The target is a thioredoxin domain-containing protein from Bacilli.

Target sequence: MEPFKELPNMNEIEAFVLNHKLAFLFISKPNCSVCHSLLPQIKTVMKQYPQIKTGQVNTDHVPEIAGRYNIFTVPVLILFYQGKEYLREARFVPIAPFNEKIKRIVDGVNN

Starting nanobody, numbered sequentially along its chain: QVQLVETGGGLVQTGGSLRLSCKASGRTLSDYVVGWFRQAPGKERDFVAKIKWSDGSTTYADSVKGRFTISRDNASNMVYLLMNNLKPEDTAVYYCAARLAFLRGSTGELFYFYWGQGTQVTVSS

Structure prediction before any mutation:
Amino acid sequence: MEPFKELPNMNEIEAFVLNHKLAFLFISKPNCSVCHSLLPQIKTVMKQYPQIKTGQVNTDHVPEIAGRYNIFTVPVLILFYQGKEYLREARFVPIAPFNEKIKRIVDGVNN
Amino acid sequence: QVQLVETGGGLVQTGGSLRLSCKASGRTLSDYVVGWFRQAPGKERDFVAKIKWSDGSTTYADSVKGRFTISRDNASNMVYLLMNNLKPEDTAVYYCAARLAFLRGSTGELFYFYWGQGTQVTVSS
Repeated sequence: MEPFKELPNMNEIEAFVLNHKLAFLFISKPNCSVCHSLLPQIKTVMKQYPQIKTGQVNTDHVPEIAGRYNIFTVPVLILFYQGKEYLREARFVPIAPFNEKIKRIVDGVNN
Repeated sequence: QVQLVETGGGLVQTGGSLRLSCKASGRTLSDYVVGWFRQAPGKERDFVAKIKWSDGSTTYADSVKGRFTISRDNASNMVYLLMNNLKPEDTAVYYCAARLAFLRGSTGELFYFYWGQGTQVTVSS
């Protein structure tokens, strides 16, 4: 599966979250400069963790995601483990603390 | 990472009291929530109580509120579960468990990465 493949509808998003042990969503919109600046940095971090399957969601294409996952701003980053929301970050995400949290989760689930 | 060892289980009569201890080692607990779970014969593992290490805040399952008290000792890296007014329904293997404090979710066992081996508590009528 291509890293950060766009998930075009709610059915594919829900299947993605349920079908992967560790699933990560980058939720954004085209007119979001913070999203555009953050995504390349998140991609670099997530390359370190190939066990986490990654996807992205354009809220203009999937507006119902806001109600489903309580999205009030973009970007929103959500890590799921076995379909349960483990970590959520929004808007301005410092990269080093984010990477540390991901690493500790990965280490914990692999123990 | 974090190693947990429970002690203090045993046989006690209805109405009695027992204190369980959980020794944590391998890492400081400052970023962790420590909890107790229990598994009765033939049942799934259930949440009992948890304590957030950083501020000491506690949460209890409804079935044990007012009877059980979770506490911690920073100096010794110990977590305690004081169980008062025990009932036969409290008979179970009790597990100490730890999770990262920053995780979403609350009481589900899926959020706990580190588990002790368990200690048997038997409450006789």

All structures and binding changes were computed rather than measured, and reflect a model's assessment of each variant's interface.

In round 1, the CDR3 swap Tyr114Phe was computed to be neutral, and the starting design remained the parent. Tyrosine had rested against target Asn111, which phenylalanine only grazed, and binder Phe113 lost its backbone hydrogen bond to that residue. These contacts apparently contributed little.

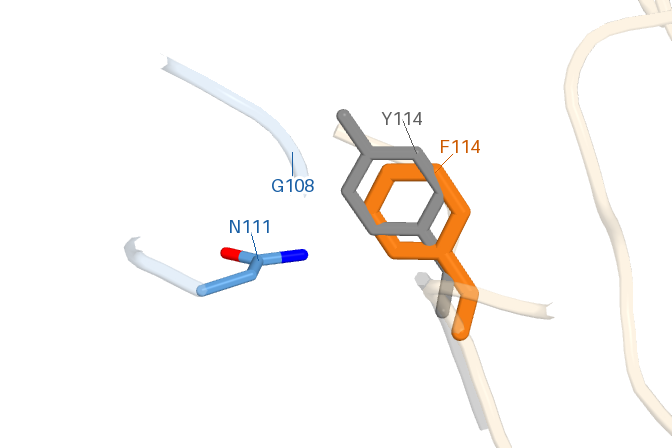
Tyr114Phe near target Gly108 and Asn111, with the old side chain gray, the new one orange and target residues blue. The close-ups each come from a single predicted structure, whose polar contacts are dashed; the description keeps to bonds found in a majority of the models.

Round 2 made Arg104Glu in CDR3, which greatly underperformed in silico. The binder's arginine had lain along target residues Glu85 to Arg88, forming a salt bridge with Glu85 and a backbone-to-backbone hydrogen bond with Tyr86. Glutamate held no lasting contact, perhaps because Glu85 repelled it.

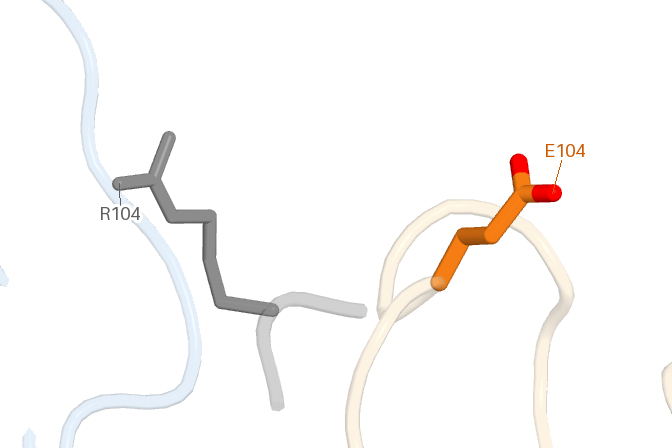
Arg104Glu, with the old binder superimposed on the new pose.

Leu100Arg/Phe102Trp/Tyr114Phe, in round 3, was computed to be strongly unfavorable. In the parent's CDR3, Leu100 touched target Arg104, while Phe102 nestled among target Leu87, Lys101, Arg104 and Ile105. The variant could not be placed reliably on the target. Since Tyr114Phe alone had been tolerated, suspicion fell on the added charge or the larger ring.

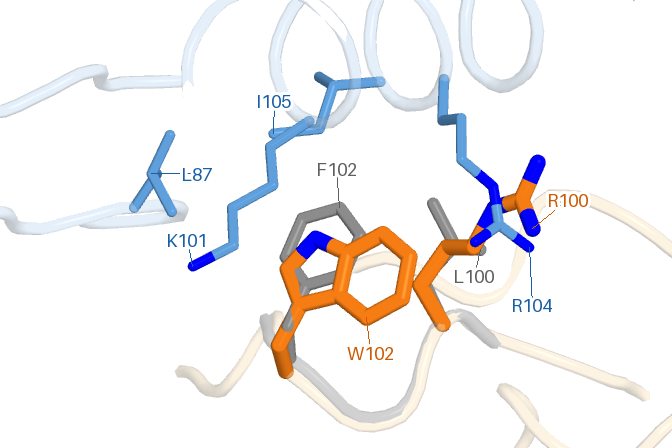
Phe102Trp and Leu100Arg overlaid on the parent's pose, with target Leu87, Lys101, Arg104 and Ile105.

Round 4 tested Leu100Lys alone, and it underperformed by a wide margin in silico, leaving the binding mode uncertain. The swap put a positive charge where leucine had met target Arg104. Repulsion between like charges would explain this result and could also have contributed in round 3.

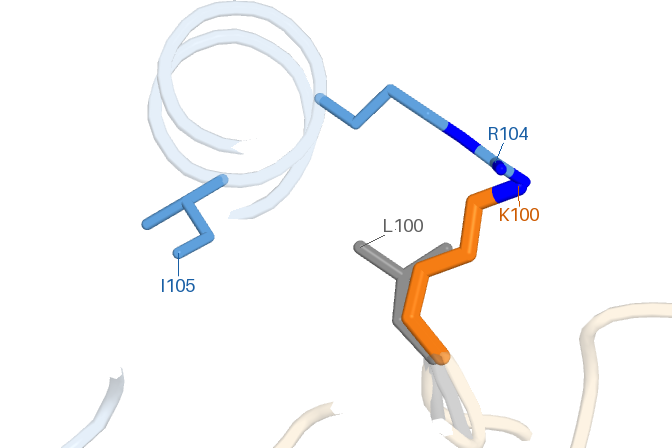
Leu100Lys overlaid on the parent's pose, beside target Arg104 and Ile105.

In round 5, Arg104Val was computed to be favorable, and the variant became the parent. Valine kept the contacts with target Glu85 and Tyr86, including the hydrogen bond between backbones. It gave up the salt bridge but also removed a positive charge from beside target Arg88. That relief may have helped, as may the preference of β-branched valine for an extended backbone, which suits pairing with a target strand.

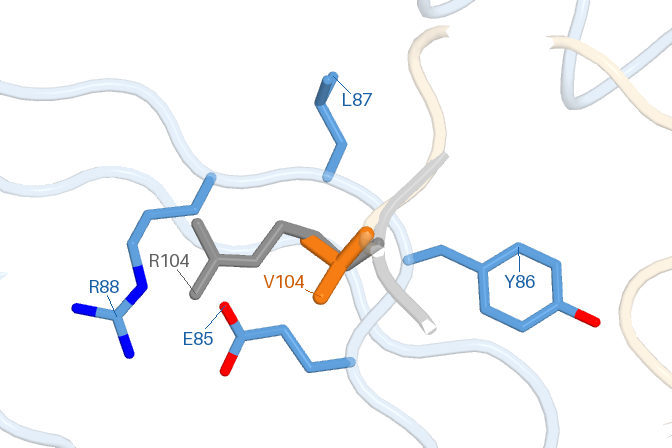
Arg104Val alongside target Glu85, Tyr86, Leu87 and Arg88.

Round 6 combined Phe102Tyr/Phe111Trp/Tyr114Leu and fell far short of the new parent in silico. Binder Phe111 had lain against target Lys84 and Tyr86, Phe102 against a patch including Leu87 and Ile105, and Tyr114 against Asn111. No dependable complex emerged. A hydroxyl in greasy surroundings or an oversized indole might have been responsible, but the swaps were not separated.

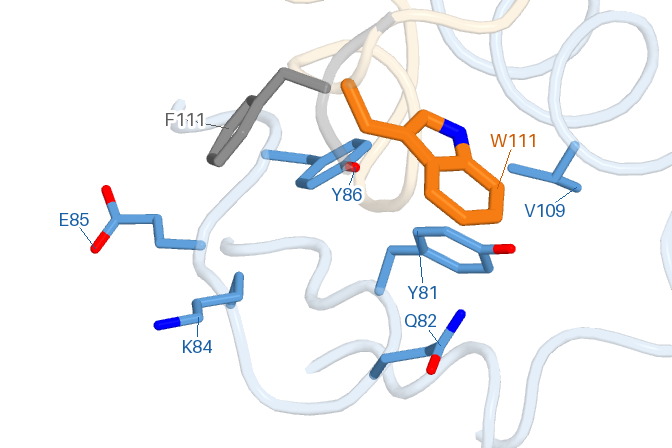
Phe111Trp overlaid on the parent's pose, with nearby target residues including Lys84, Glu85 and Tyr86.

The CDR3 swap in round 7, Phe113Ala, was computed to be highly unfavorable. The phenyl ring had spanned target Tyr86 on a strand and Ile105, Gly108 and Val109 on a helix. A methyl group cannot fill that space, which probably explains why the model no longer settled on a binding mode.

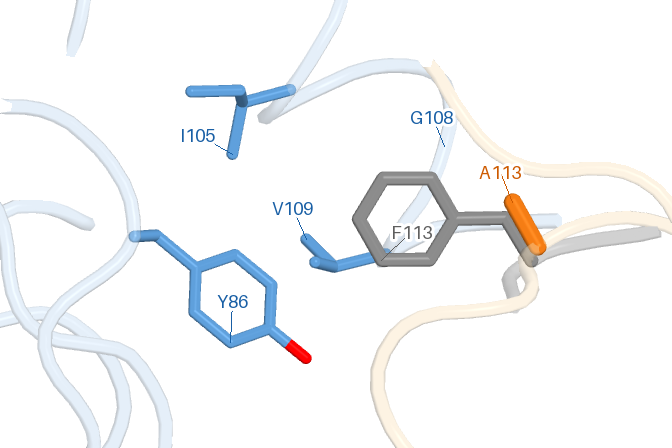
Phe113Ala overlaid on the parent's pose, among target Tyr86, Ile105, Gly108 and Val109.

Round 8 introduced Gly108Asp into CDR3; it outperformed the parent in silico and was carried forward. The binder's glycine had made no persistent contact, whereas aspartate reached target Lys84 and formed a salt bridge. The gain most likely came from this new charge pair.

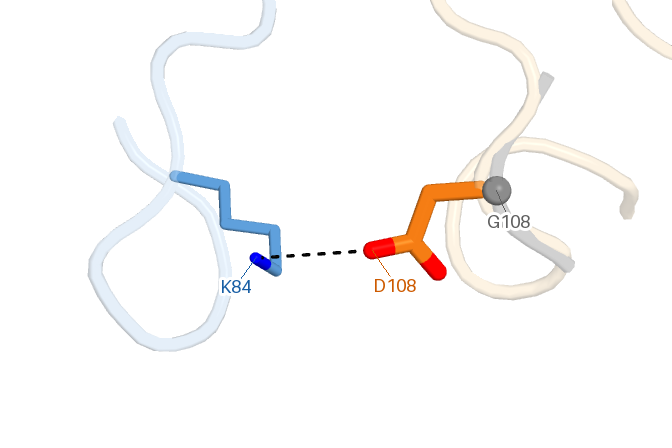
Gly108Asp beside target Lys84.

In round 9, Leu110Phe was computed to be unfavorable. Like leucine, phenylalanine at this CDR3 position met target Tyr81, Gln82 and Lys84 and made a backbone hydrogen bond to Tyr86. It also leaned on Tyr86, but binder Phe111 lost contact with target Lys84, and binder Phe113 with target Ile105. The larger ring seemed to gain its contact at its neighbors' expense.

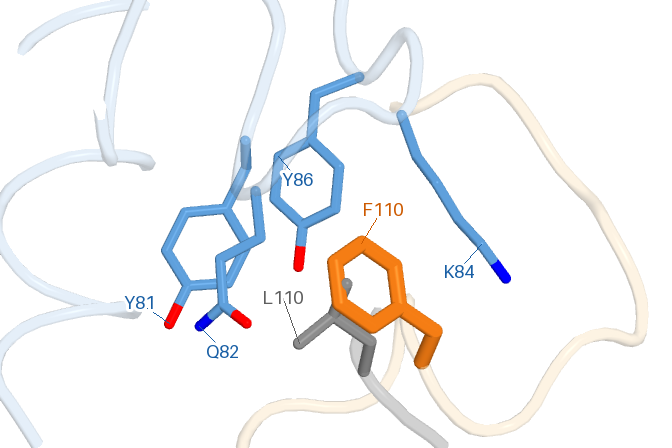
Leu110Phe with target Tyr81, Gln82, Lys84 and Tyr86.

Thr107Asn, in round 10, made no appreciable difference in silico and was not kept. Neither small polar residue engaged the target steadily, although the position lies within CDR3.

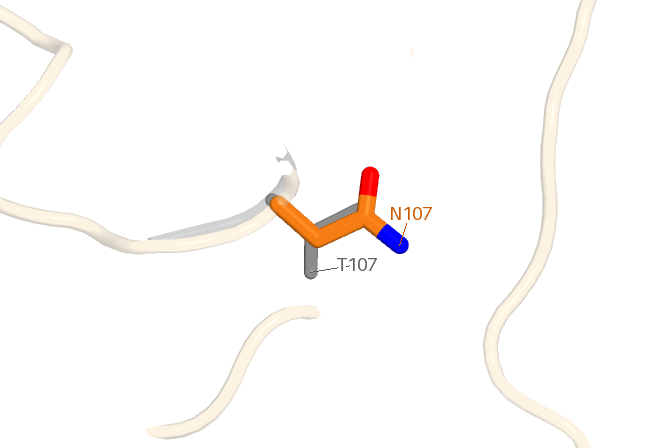
The binder around Thr107Asn.

Round 11 joined Leu100Arg/Leu110Val/Phe113Gly, a set computed to be severely unfavorable. It put a positive charge at the position facing target Arg104, shortened the side chain that had met target Tyr81, Gln82 and Lys84, and removed the ring between strand and helix. The variant's placement was unreliable, but rounds 4 and 7 suggested that either the charge or the missing ring could have sufficed.

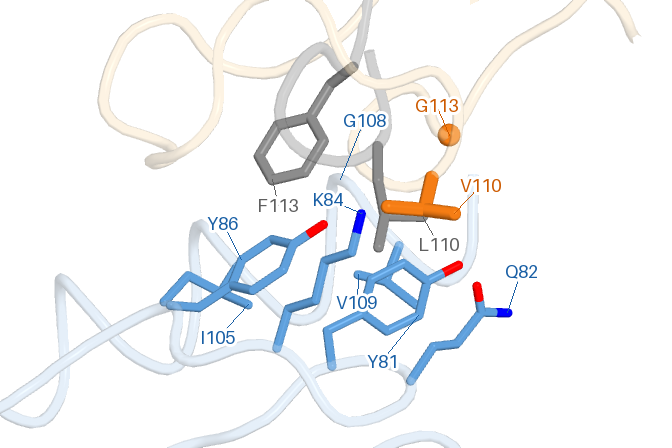
Leu110Val and Phe113Gly, with target residues including Tyr81, Lys84, Tyr86 and Ile105.

In round 12, Phe102Trp/Leu103Ile/Tyr114Glu underperformed heavily in silico. In the parent, Phe102 and Leu103 both touched target Ile105, Leu103 also met Tyr86, and Tyr114 lay by Asn111. Reshaping two adjacent hydrophobic residues may have spoiled their fit, though without a trustworthy structure the new glutamate could not be ruled out as the cause.

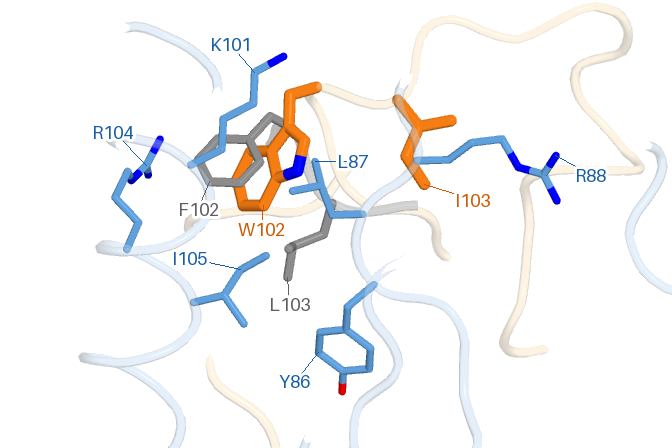
Phe102Trp and Leu103Ile, with target residues including Tyr86, Leu87, Arg104 and Ile105.

Round 13 made Val34Ile in CDR1, which was computed to be neutral and was set aside. Neither residue had a sustained contact with the target, so the extra carbon presumably had nothing to add to the interface.

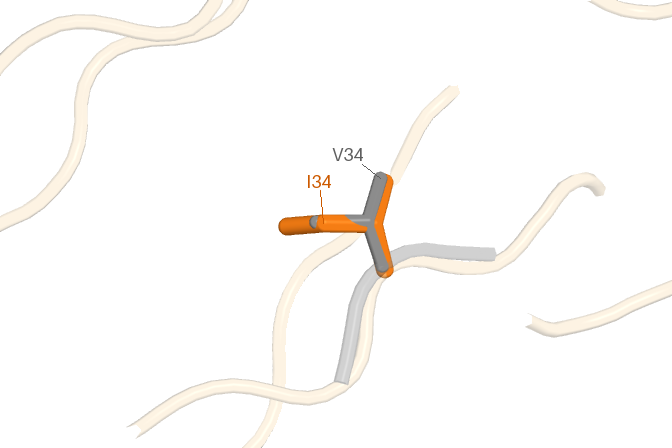
The binder around Val34Ile.

Leu103Phe/Val104Leu/Asp108Asn followed in round 14 and was computed to be very unfavorable. The set enlarged the side chain facing target Tyr86 and Ile105, removed the β-branching beside target Glu85 to Leu87, and neutralized the partner of target Lys84. Each was a plausible cost, but the complex was too uncertain to distinguish among them.

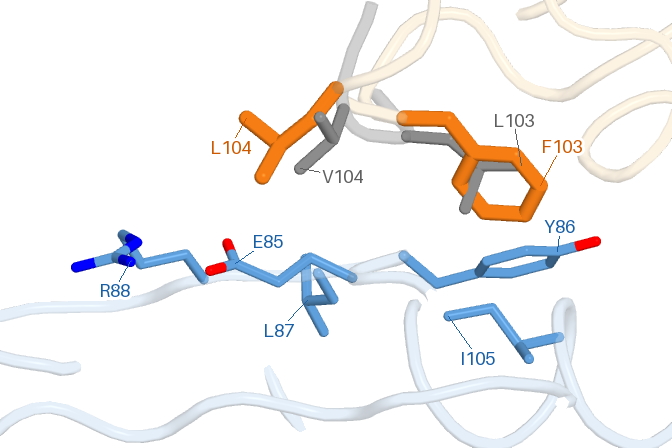
Val104Leu and Leu103Phe, with target Glu85, Tyr86, Leu87, Arg88 and Ile105.

In round 15, the CDR1 swap Thr28Ser ran level with the parent in silico and was not retained. Position 28 had no stable target contact before or after. Elsewhere, binder Leu100 gained a contact with target Ile105 while binder Arg27 approached the like-charged target Arg104, shifts that were either minor or offset each other.

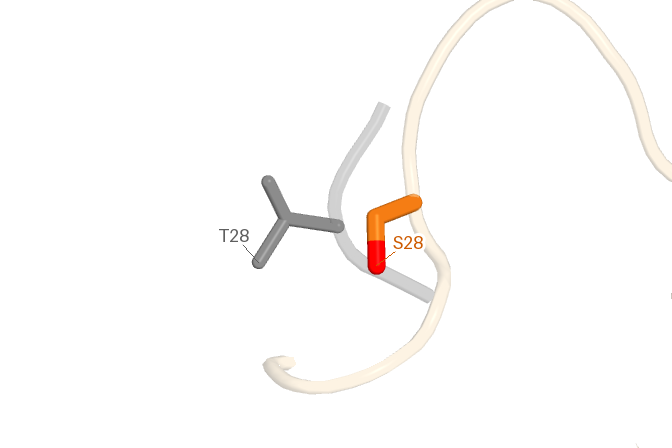
The binder around Thr28Ser.

Round 16 tested Leu103Tyr, which underperformed sharply in silico. Leucine had fitted against target Tyr86 and Ile105, and with tyrosine no convincing arrangement was found. The site appeared to lack room for a rigid aromatic ring, a reading consistent with the phenylalanine in round 14.

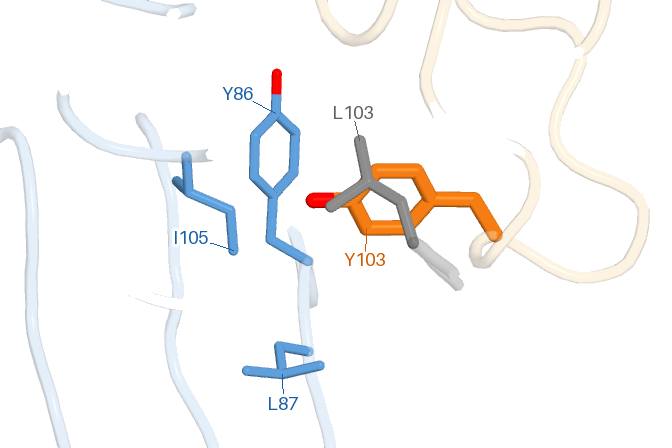
Leu103Tyr overlaid on the parent's pose, near target Tyr86, Leu87 and Ile105.

Ser30Asp, the CDR1 swap of round 17, left predicted binding about the same, and the parent stood. The aspartate found no steady partner, and the shifts at binder Arg27 and Leu100 seen in round 15 recurred. Unlike the acid added in round 8, this one formed no salt bridge.

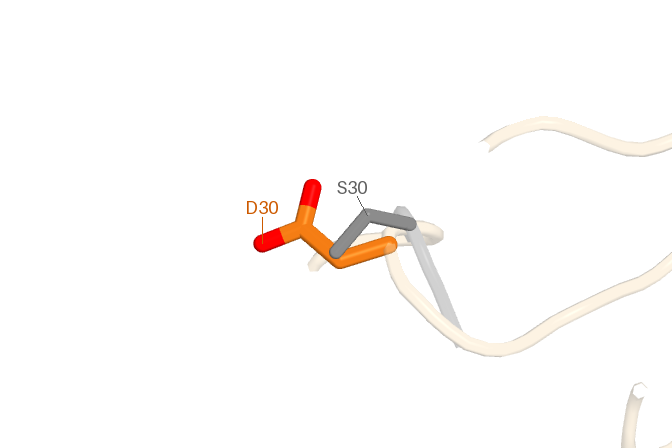
The binder around Ser30Asp.

Round 18 combined Leu103Met/Gly105Asp/Thr107Asn, which outperformed the parent in silico and was adopted. Methionine kept leucine's contacts with target Tyr86 and Ile105, while binder positions 105 and 107 still made no consistent contact. The contacts therefore did not explain the gain. Flexible methionine may have fitted better, or replacing glycine may have steadied the loop, but only Thr107Asn had been tried alone, to no clear effect.

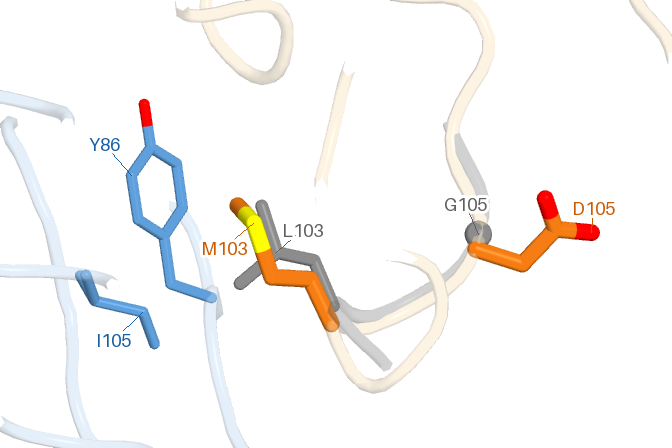
Leu103Met and Gly105Asp, with target Tyr86 and Ile105.

The best design thus carried Leu103Met/Arg104Val/Gly105Asp/Thr107Asn/Gly108Asp. It far outperformed the starting nanobody in silico, and its interface was predicted with confidence.

Final sequence: QVQLVETGGGLVQTGGSLRLSCKASGRTLSDYVVGWFRQAPGKERDFVAKIKWSDGSTTYADSVKGRFTISRDNASNMVYLLMNNLKPEDTAVYYCAARLAFMVDSNDELFYFYWGQGTQVTVSS

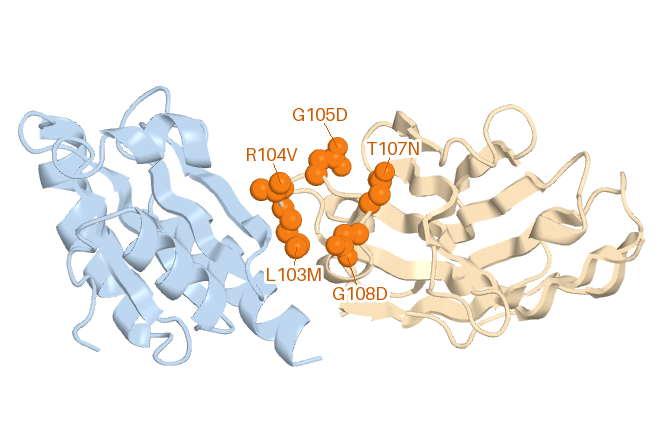
The final complex, with the target pale blue, the binder pale orange and side chains that differ from the start as orange spheres.

The predictions favored a binder whose CDR3 laid hydrophobic side chains across the target's Tyr86 strand and Ile105 helix. On the binder, this meant phenylalanine at 102, 111 and 113, leucine at 100 and 110, and methionine or leucine at 103, although positions 102 and 111 were changed only in combination. Valine was the best residue tried at 104, where the backbone paired with target Tyr86. Acidic residues suited positions within reach of a basic partner, with binder Asp108 meeting target Lys84, and binder Asp31, alongside a hydrogen bond from Tyr32, meeting target Arg104.

The predictions disfavored a positive charge at binder position 100, glutamate at 104, aromatic rings at 103 or 110, and loss of the ring at 113. Single swaps at positions with no steady target contact made little difference.